Side-chain variants of a minibinder against archaeal RelE

The binder covers a surface of the archaeal addiction module toxin RelE formed by its N-terminal strand and the helices that follow. Nonpolar side chains occupy the middle of this surface, with lysine, glutamate and glutamine around the edge.

Target sequence: MVGWRVEFSSEAVRDLQFLETEAAKRIVKKLESITPYPQRHLSKIVGADDYKLRIGDYRVIIILVHGSKTIFVERVGHRKNVYKSLR

The binder has 94 residues and meets RelE through its N-terminal loop and first two helices.

Starting sequence: SIHPFRAYISVLEAIFRALKQGIKEGKPKKEILELLNLFEKMKDLYIEEMEEEIKRLRKIKGKKEEAEEAKKLKEKNVKRLEEQRKEITTLLYQ

All structures and effects described here come from computation, and none has been measured experimentally. Each design is made from, and compared with, the best sequence so far, called the template. Residues belong to the binder unless marked as the target's.

1. Ala7Phe + Leu35Lys alters both helices. Ala7, in helix 1, lies against target Val6, Leu31 and Glu32 and hydrogen-bonds to that glutamate through its backbone, while Leu35, in helix 2, rests on target Gln17. The design scores far below the template, and no reliable bound structure emerges. A phenyl ring may be too large for the alanine's space, although the mutations are not separated here.

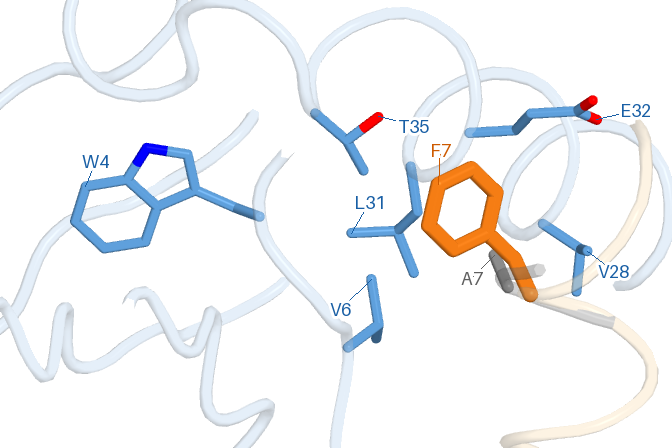
Ala7Phe near target Val6, Leu31 and Glu32, with the old side chain gray, the new one orange and target residues blue. These views use one predicted model apiece and draw its polar contacts as dashes; the text goes by what most predictions agree on, which may be fewer bonds.

2. Leu38Ser replaces a helix 2 side chain that covers target Leu16 and Gln17. Predicted affinity decreases sharply, and the binder cannot be placed with confidence. Serine is small and polar, so the likely cause is the loss of nonpolar cover over this patch.

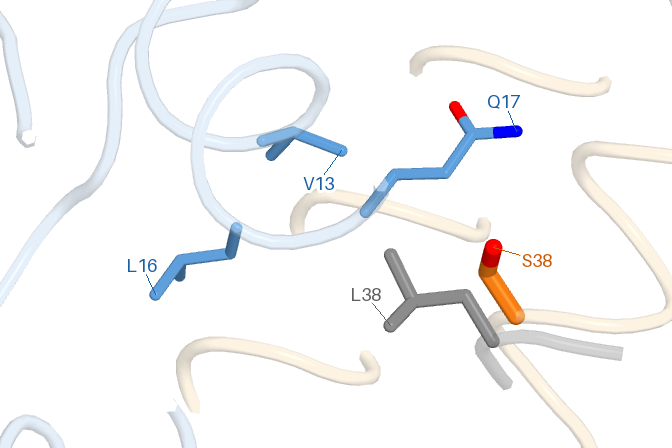
Leu38Ser beside target Val13, Leu16 and Gln17.

3. Phe5Gly + Leu45Asp changes a loop residue that touches and backbone-bonds to target Glu32, and a helix 2 leucine lying along target Lys25. The design is expected to be a much weaker binder. With no dependable model of the complex, neither added loop flexibility nor lost leucine packing can be singled out.

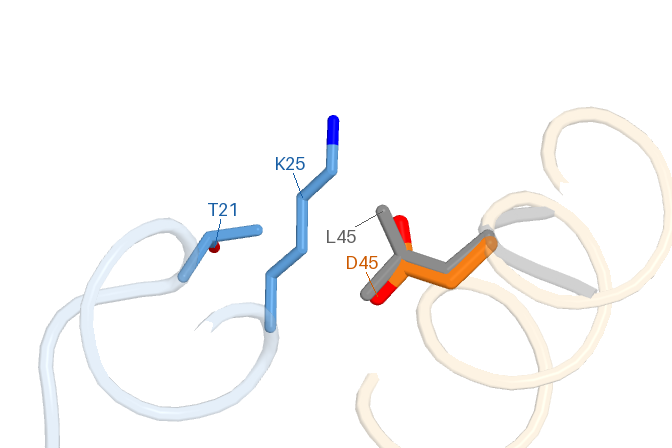
Leu45Asp, overlaid on the template's pose, with target Thr21 and Lys25.

4. Ile2Tyr + Tyr8Asp pairs a loop position lacking steady target contact with a helix 1 ring resting on target Val28 and Lys29. The modelled interaction gets far weaker and has no well-defined geometry. Exchanging an aromatic ring for a carboxylate beside a valine is plausibly costly, though Tyr2 may also contribute.

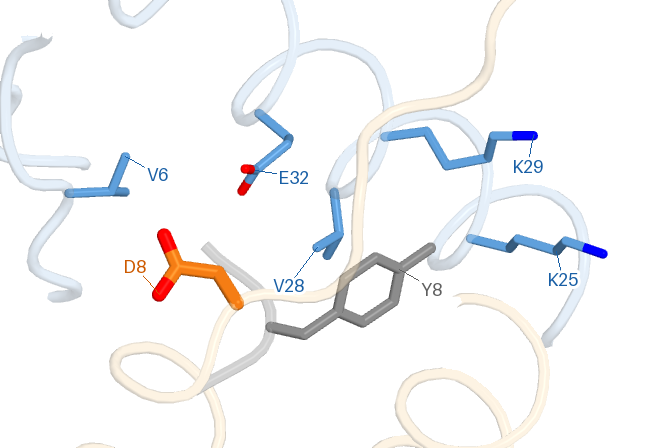
Tyr8Asp, overlaid on the template's pose, near target Val28, Lys29 and Glu32.

5. Val11Leu + Arg17Leu modifies helix 1, where Val11 touches target Phe8 and Arg17 forms a salt bridge with target Glu7. The design scores above the template and takes its place. Leu11 reaches target Leu16 as well as Phe8, whereas Leu17 makes no steady contact. Ile15 loses touch with target Val13, and Met42 with target Val28. Fuller packing by Leu11 may outweigh the lost salt bridge, but neither mutation is tested alone.

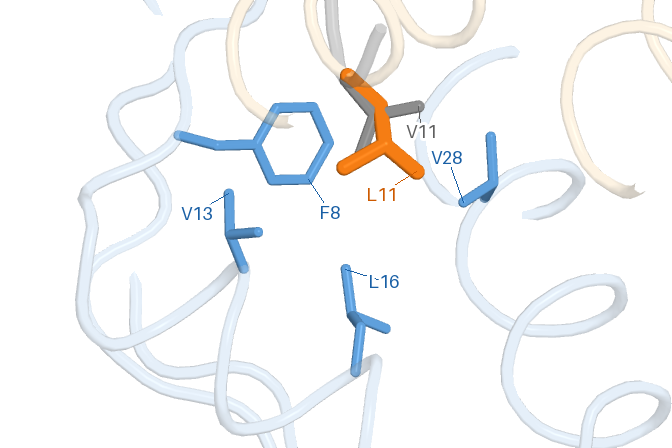
Val11Leu among target Phe8, Val13, Leu16 and Val28.

6. His3Asn + Ala7Val replaces a loop histidine, which in this template hydrogen-bonds to target Glu32, and the alanine against target Val6, Leu31 and Glu32. The design is predicted to bind more weakly. Val7 additionally touches target Phe8 and Val28, but Asn3 has no steady partner and Phe5 loses its backbone bond to target Glu32. Contacts gained elsewhere do not compensate, perhaps because the branched valine shifts the seating of the helix.

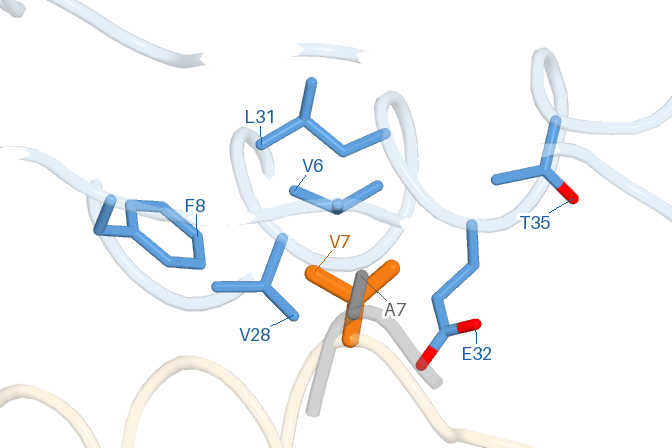
Ala7Val with target Val6, Phe8, Val28, Leu31 and Glu32.

7. Tyr8Ala + Leu38Ser shortens the tyrosine lying over target Val28, Lys29 and Glu32 and the leucine against target Gln17. Predicted affinity decreases greatly, with no trustworthy placement of the binder. Leu38Ser was enough for such a loss in design 2, so the cost of Ala8 remains unknown.

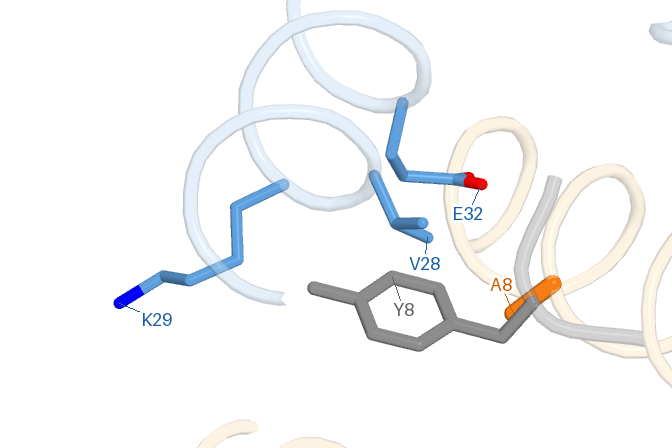
Tyr8Ala, overlaid on the template's pose, beside target Val28, Lys29 and Glu32.

8. Ala7His + Tyr8Thr changes neighbors that together span target Val6, Val28, Lys29, Leu31 and Glu32. The result scores far below the template, and its binding geometry is uncertain. Crowding by histidine, loss of the tyrosine's broad surface, or both could be responsible.

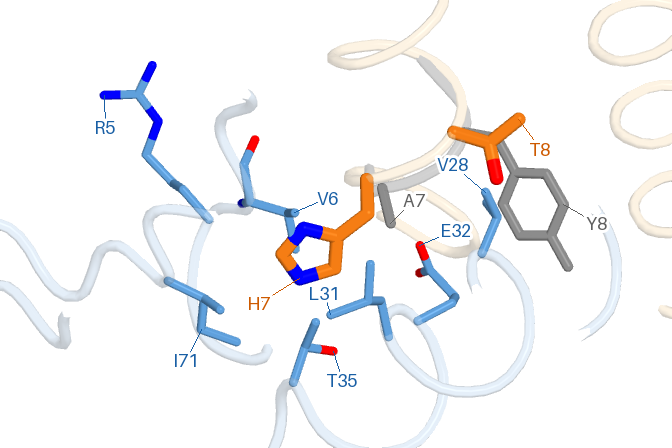
Ala7His + Tyr8Thr, overlaid on the template's pose, near target Val6, Val28, Leu31 and Glu32.

9. Ala14Ile enlarges a helix 1 residue that only grazes target Phe8 and Val13. The modelled interaction gets much weaker. Ile14 presses against target Phe8, while Ser10 loses its contact with that ring. The alanine's light contact apparently does not mean there is room to fill, since added bulk seems to disturb the packing one turn away.

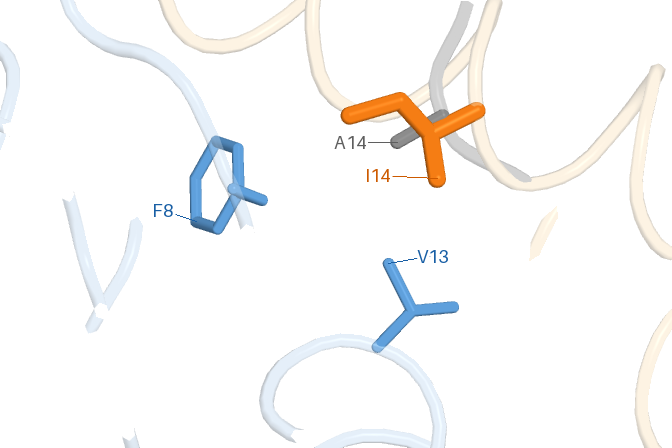
Ala14Ile next to target Phe8 and Val13.

10. Phe5Gly + Leu35Thr removes the ring lying on target Glu32 and replaces the leucine against target Gln17. Predicted affinity increases, and both mutations enter the template. Gly5 keeps the backbone bond to target Glu32, and Thr35 only brushes target Gln17. Ile15 regains target Val13, Leu45 reaches target Thr21, and Glu48 forms a salt bridge with target Lys25, while Arg6 releases target Gly3 and Ala7 leaves target Leu31. A more flexible loop may let both helices settle differently.

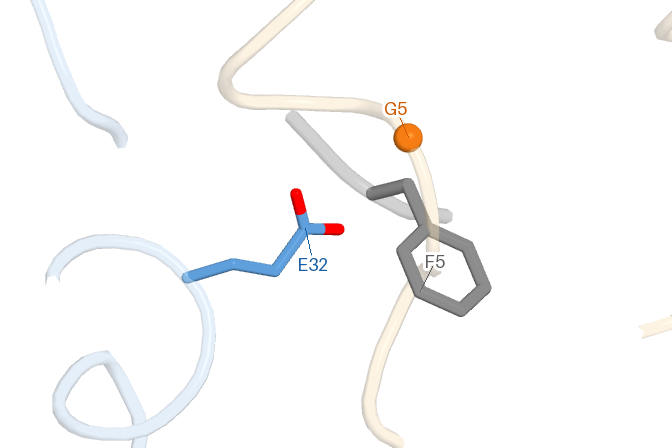
Phe5Gly beside target Glu32.

11. Thr35Leu restores the starting residue where threonine makes only slight contact with target Gln17. The design scores level with the template, which keeps Thr35. Leucine again lies against the glutamine, to no evident benefit. This points to Phe5Gly as the source of the gain in design 10 and, less directly, to Leu45Asp as the problem in design 3.

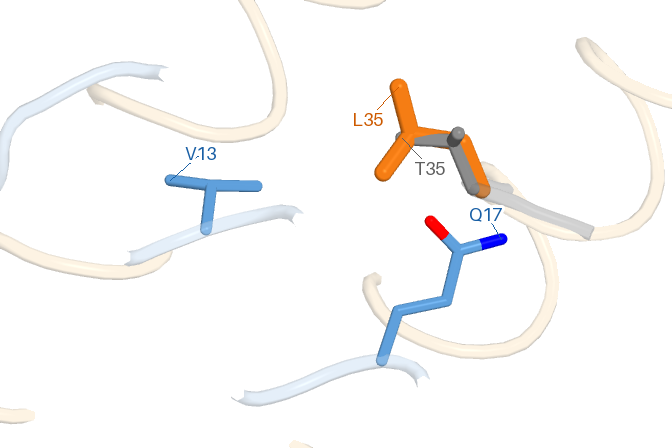
Thr35Leu with target Val13 and Gln17.

12. Ala14Lys + Glu48Asp lengthens the alanine near target Phe8 and Val13 and shortens the helix 2 glutamate paired with target Lys25. The design is predicted to bind far more weakly. Lys14 meets target Ser9 and Val13, Ser10 again parts from target Phe8, and Asp48 forms no salt bridge. The echo of design 9 suggests crowding at position 14, possibly compounded by aspartate's shorter reach.

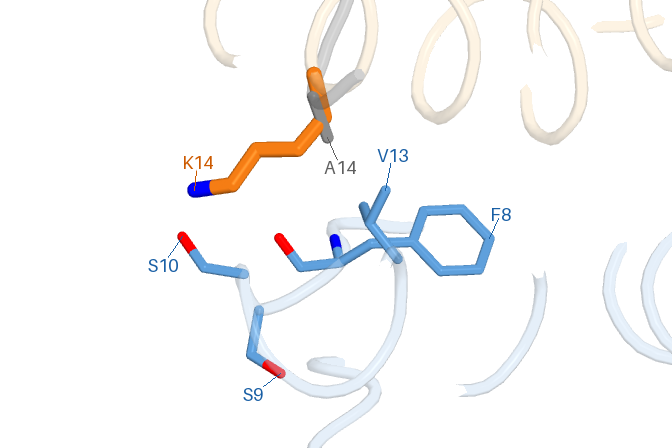
Ala14Lys near target Phe8, Ser9 and Val13.

13. Tyr8Ile + Ser10Met replaces the ring on target Val28 and a serine that touches target Phe8 and hydrogen-bonds to the backbone of target Val6. Predicted affinity decreases steeply. Ile8 still contacts target Val28, and Met10 leans on target Val6 without the hydrogen bond. Losing a hydroxyl suited to the strand backbone is a plausible cause, though the smaller residue at position 8 may share responsibility.

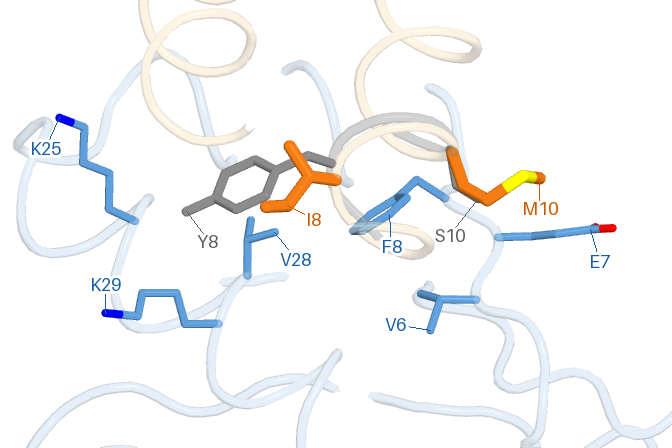
Tyr8Ile + Ser10Met with target Val6, Phe8, Val28 and Lys29.

14. Arg6Met + Thr35Ser changes a helix 1 arginine, whose backbone bonds to target Glu32, and the threonine skimming target Gln17. This design is expected to be a weaker binder. Met6 retains the backbone bond, Ser35 hydrogen-bonds to target Gln17, and Ile2 gains contact with target Gly3. These contacts do not explain the decline, although removing a positive charge near target Glu32 might.

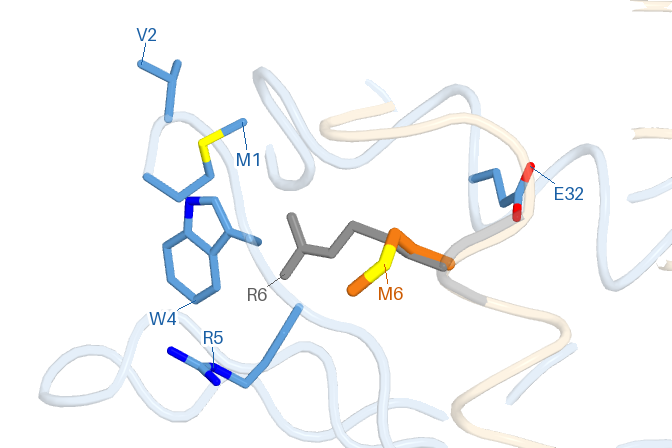
Arg6Met near target Trp4, Arg5 and Glu32.

15. Pro4Thr + Thr35Lys alters residues in glancing contact with target Glu32 and Gln17, respectively. Predicted affinity is essentially unchanged, and the template is retained. Thr4 remains marginal, while Lys35 lies along target Gln17 and hydrogen-bonds to it. Glu49 loses its salt bridge with target Lys29 and approaches target Glu32, which may offset any benefit. The tolerance of Lys35 makes Ala7Phe the likelier cause of the loss in design 1.

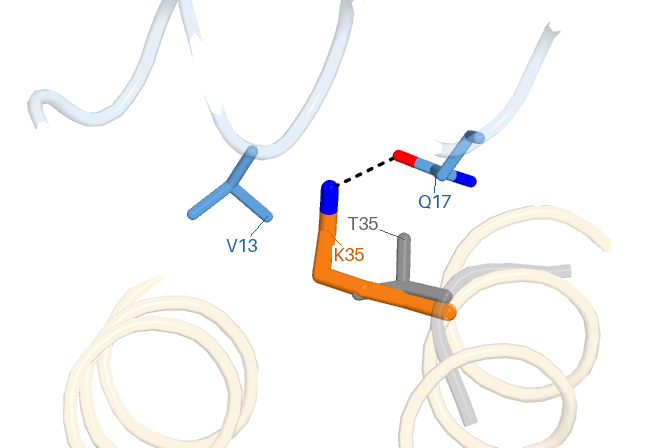
Thr35Lys beside target Val13 and Gln17.

16. Leu38Phe places an aromatic ring where leucine contacts target Gln17. The design is predicted to bind more tightly and becomes the template. Phe38 covers target Leu16 as well as Gln17. Elsewhere, Ile2 meets target Met1, Gly5 loses its bond to target Glu32, and Leu45 leaves target Thr21. Taken with the serine in design 2, this suggests that the patch rewards a large nonpolar side chain.

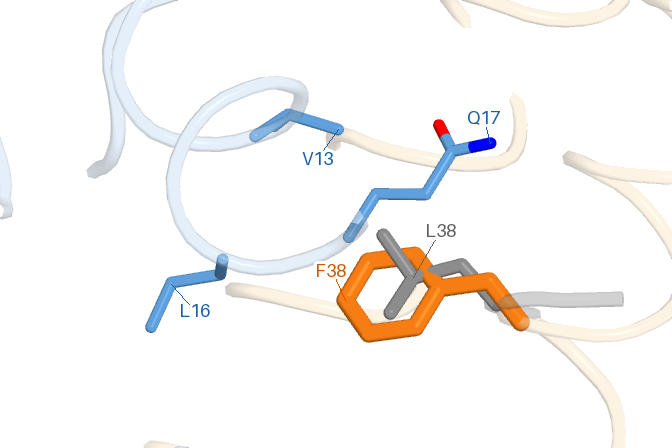
Leu38Phe with target Val13, Leu16 and Gln17.

17. Arg6Lys exchanges basic residues at a position whose backbone bonds to target Glu32. The modelled interaction is about as strong as before, so Arg6 stays. Lys6 is left with only faint contact to the glutamate. Methionine kept the bond in a design that scored lower, so positive charge may matter more here than the bond.

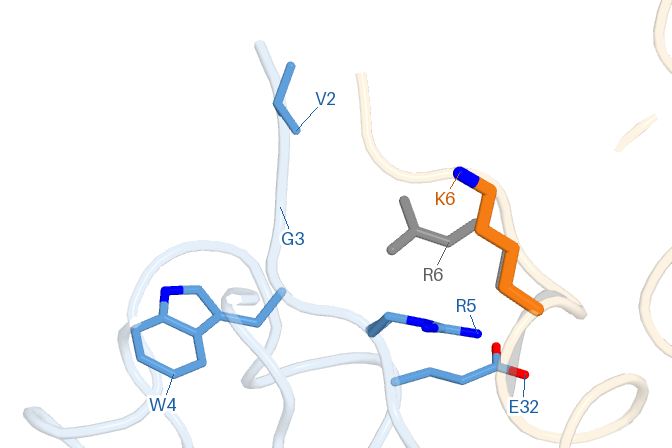
Arg6Lys near target Gly3, Trp4, Arg5 and Glu32.

18. Ile2Leu reshapes the loop side chain resting on target Met1. The design scores about the same as the template and is not carried forward. Leu2 has no steady target contact, which suggests that this meeting of chain ends contributes little.

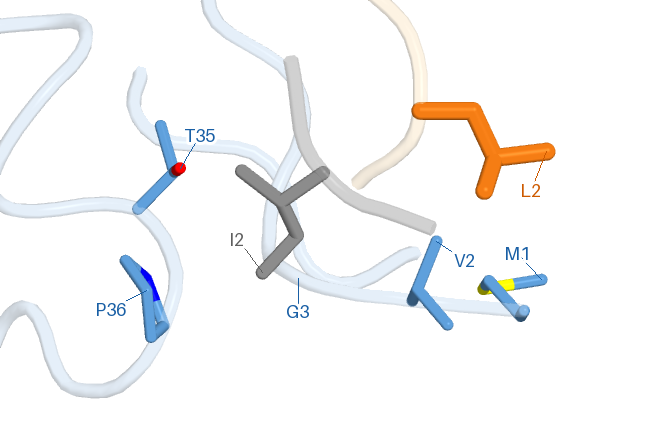
Ile2Leu beside target Met1, Val2 and Gly3.

19. Ala7Lys + Ala14Asn enlarges the alanine seated on target Val6 and Glu32 and the one bordering target Phe8 and Val13. The modelled interaction gets far weaker. Lys7 lies across target Val28, Lys29 and Glu32, and positions 6 and 7 lose their backbone bonds to that glutamate, although Arg6 gains a salt bridge to it. Asn14 touches target Glu7 and bonds to the backbone of target Phe8, but Ser10 loses that ring and Glu48 its salt bridge. Both larger side chains may push helix 1 out of position.

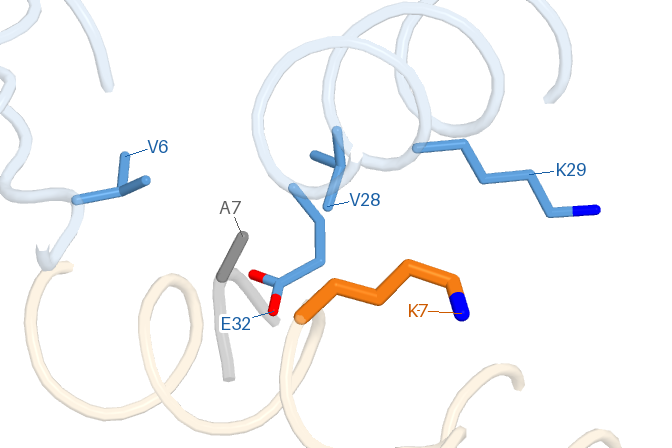
Ala7Lys with target Val6, Val28, Lys29 and Glu32.

Design 16 is the best overall, carrying Phe5Gly + Val11Leu + Arg17Leu + Leu35Thr + Leu38Phe. It scores far above the starting sequence, and its interface is predicted with confidence.

Final sequence: SIHPGRAYISLLEAIFLALKQGIKEGKPKKEILETLNFFEKMKDLYIEEMEEEIKRLRKIKGKKEEAEEAKKLKEKNVKRLEEQRKEITTLLYQ

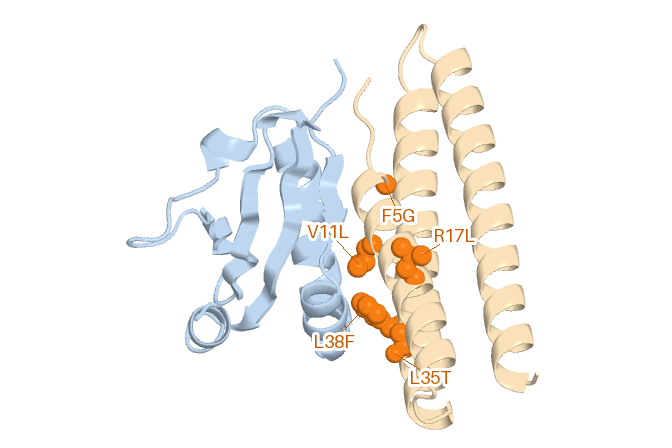
The final complex, with the target pale blue, the binder pale orange and side chains that differ from the start as orange spheres.

The predictions favor a binder that covers target Phe8, Leu16 and Gln17 with sizeable nonpolar side chains: phenylalanine at position 38 and probably leucine at 11. Where helix 1 runs close to the target they favor small residues, namely alanine at 7 and 14 and a serine at 10 that bonds to the strand backbone. Glycine is preferred to phenylalanine at loop position 5.

Less direct evidence, mostly from paired mutations, supports Tyr8 over target Val28, Leu45 and Glu48 beside target Lys25, and a positive charge at position 6. Position 35 accepts threonine, leucine or lysine, and positions 2 and 4 tolerate the leucine and threonine tried there. The changes to avoid are added bulk at 7 or 14, a small polar residue at 38, and probably aspartate at 8 or 45.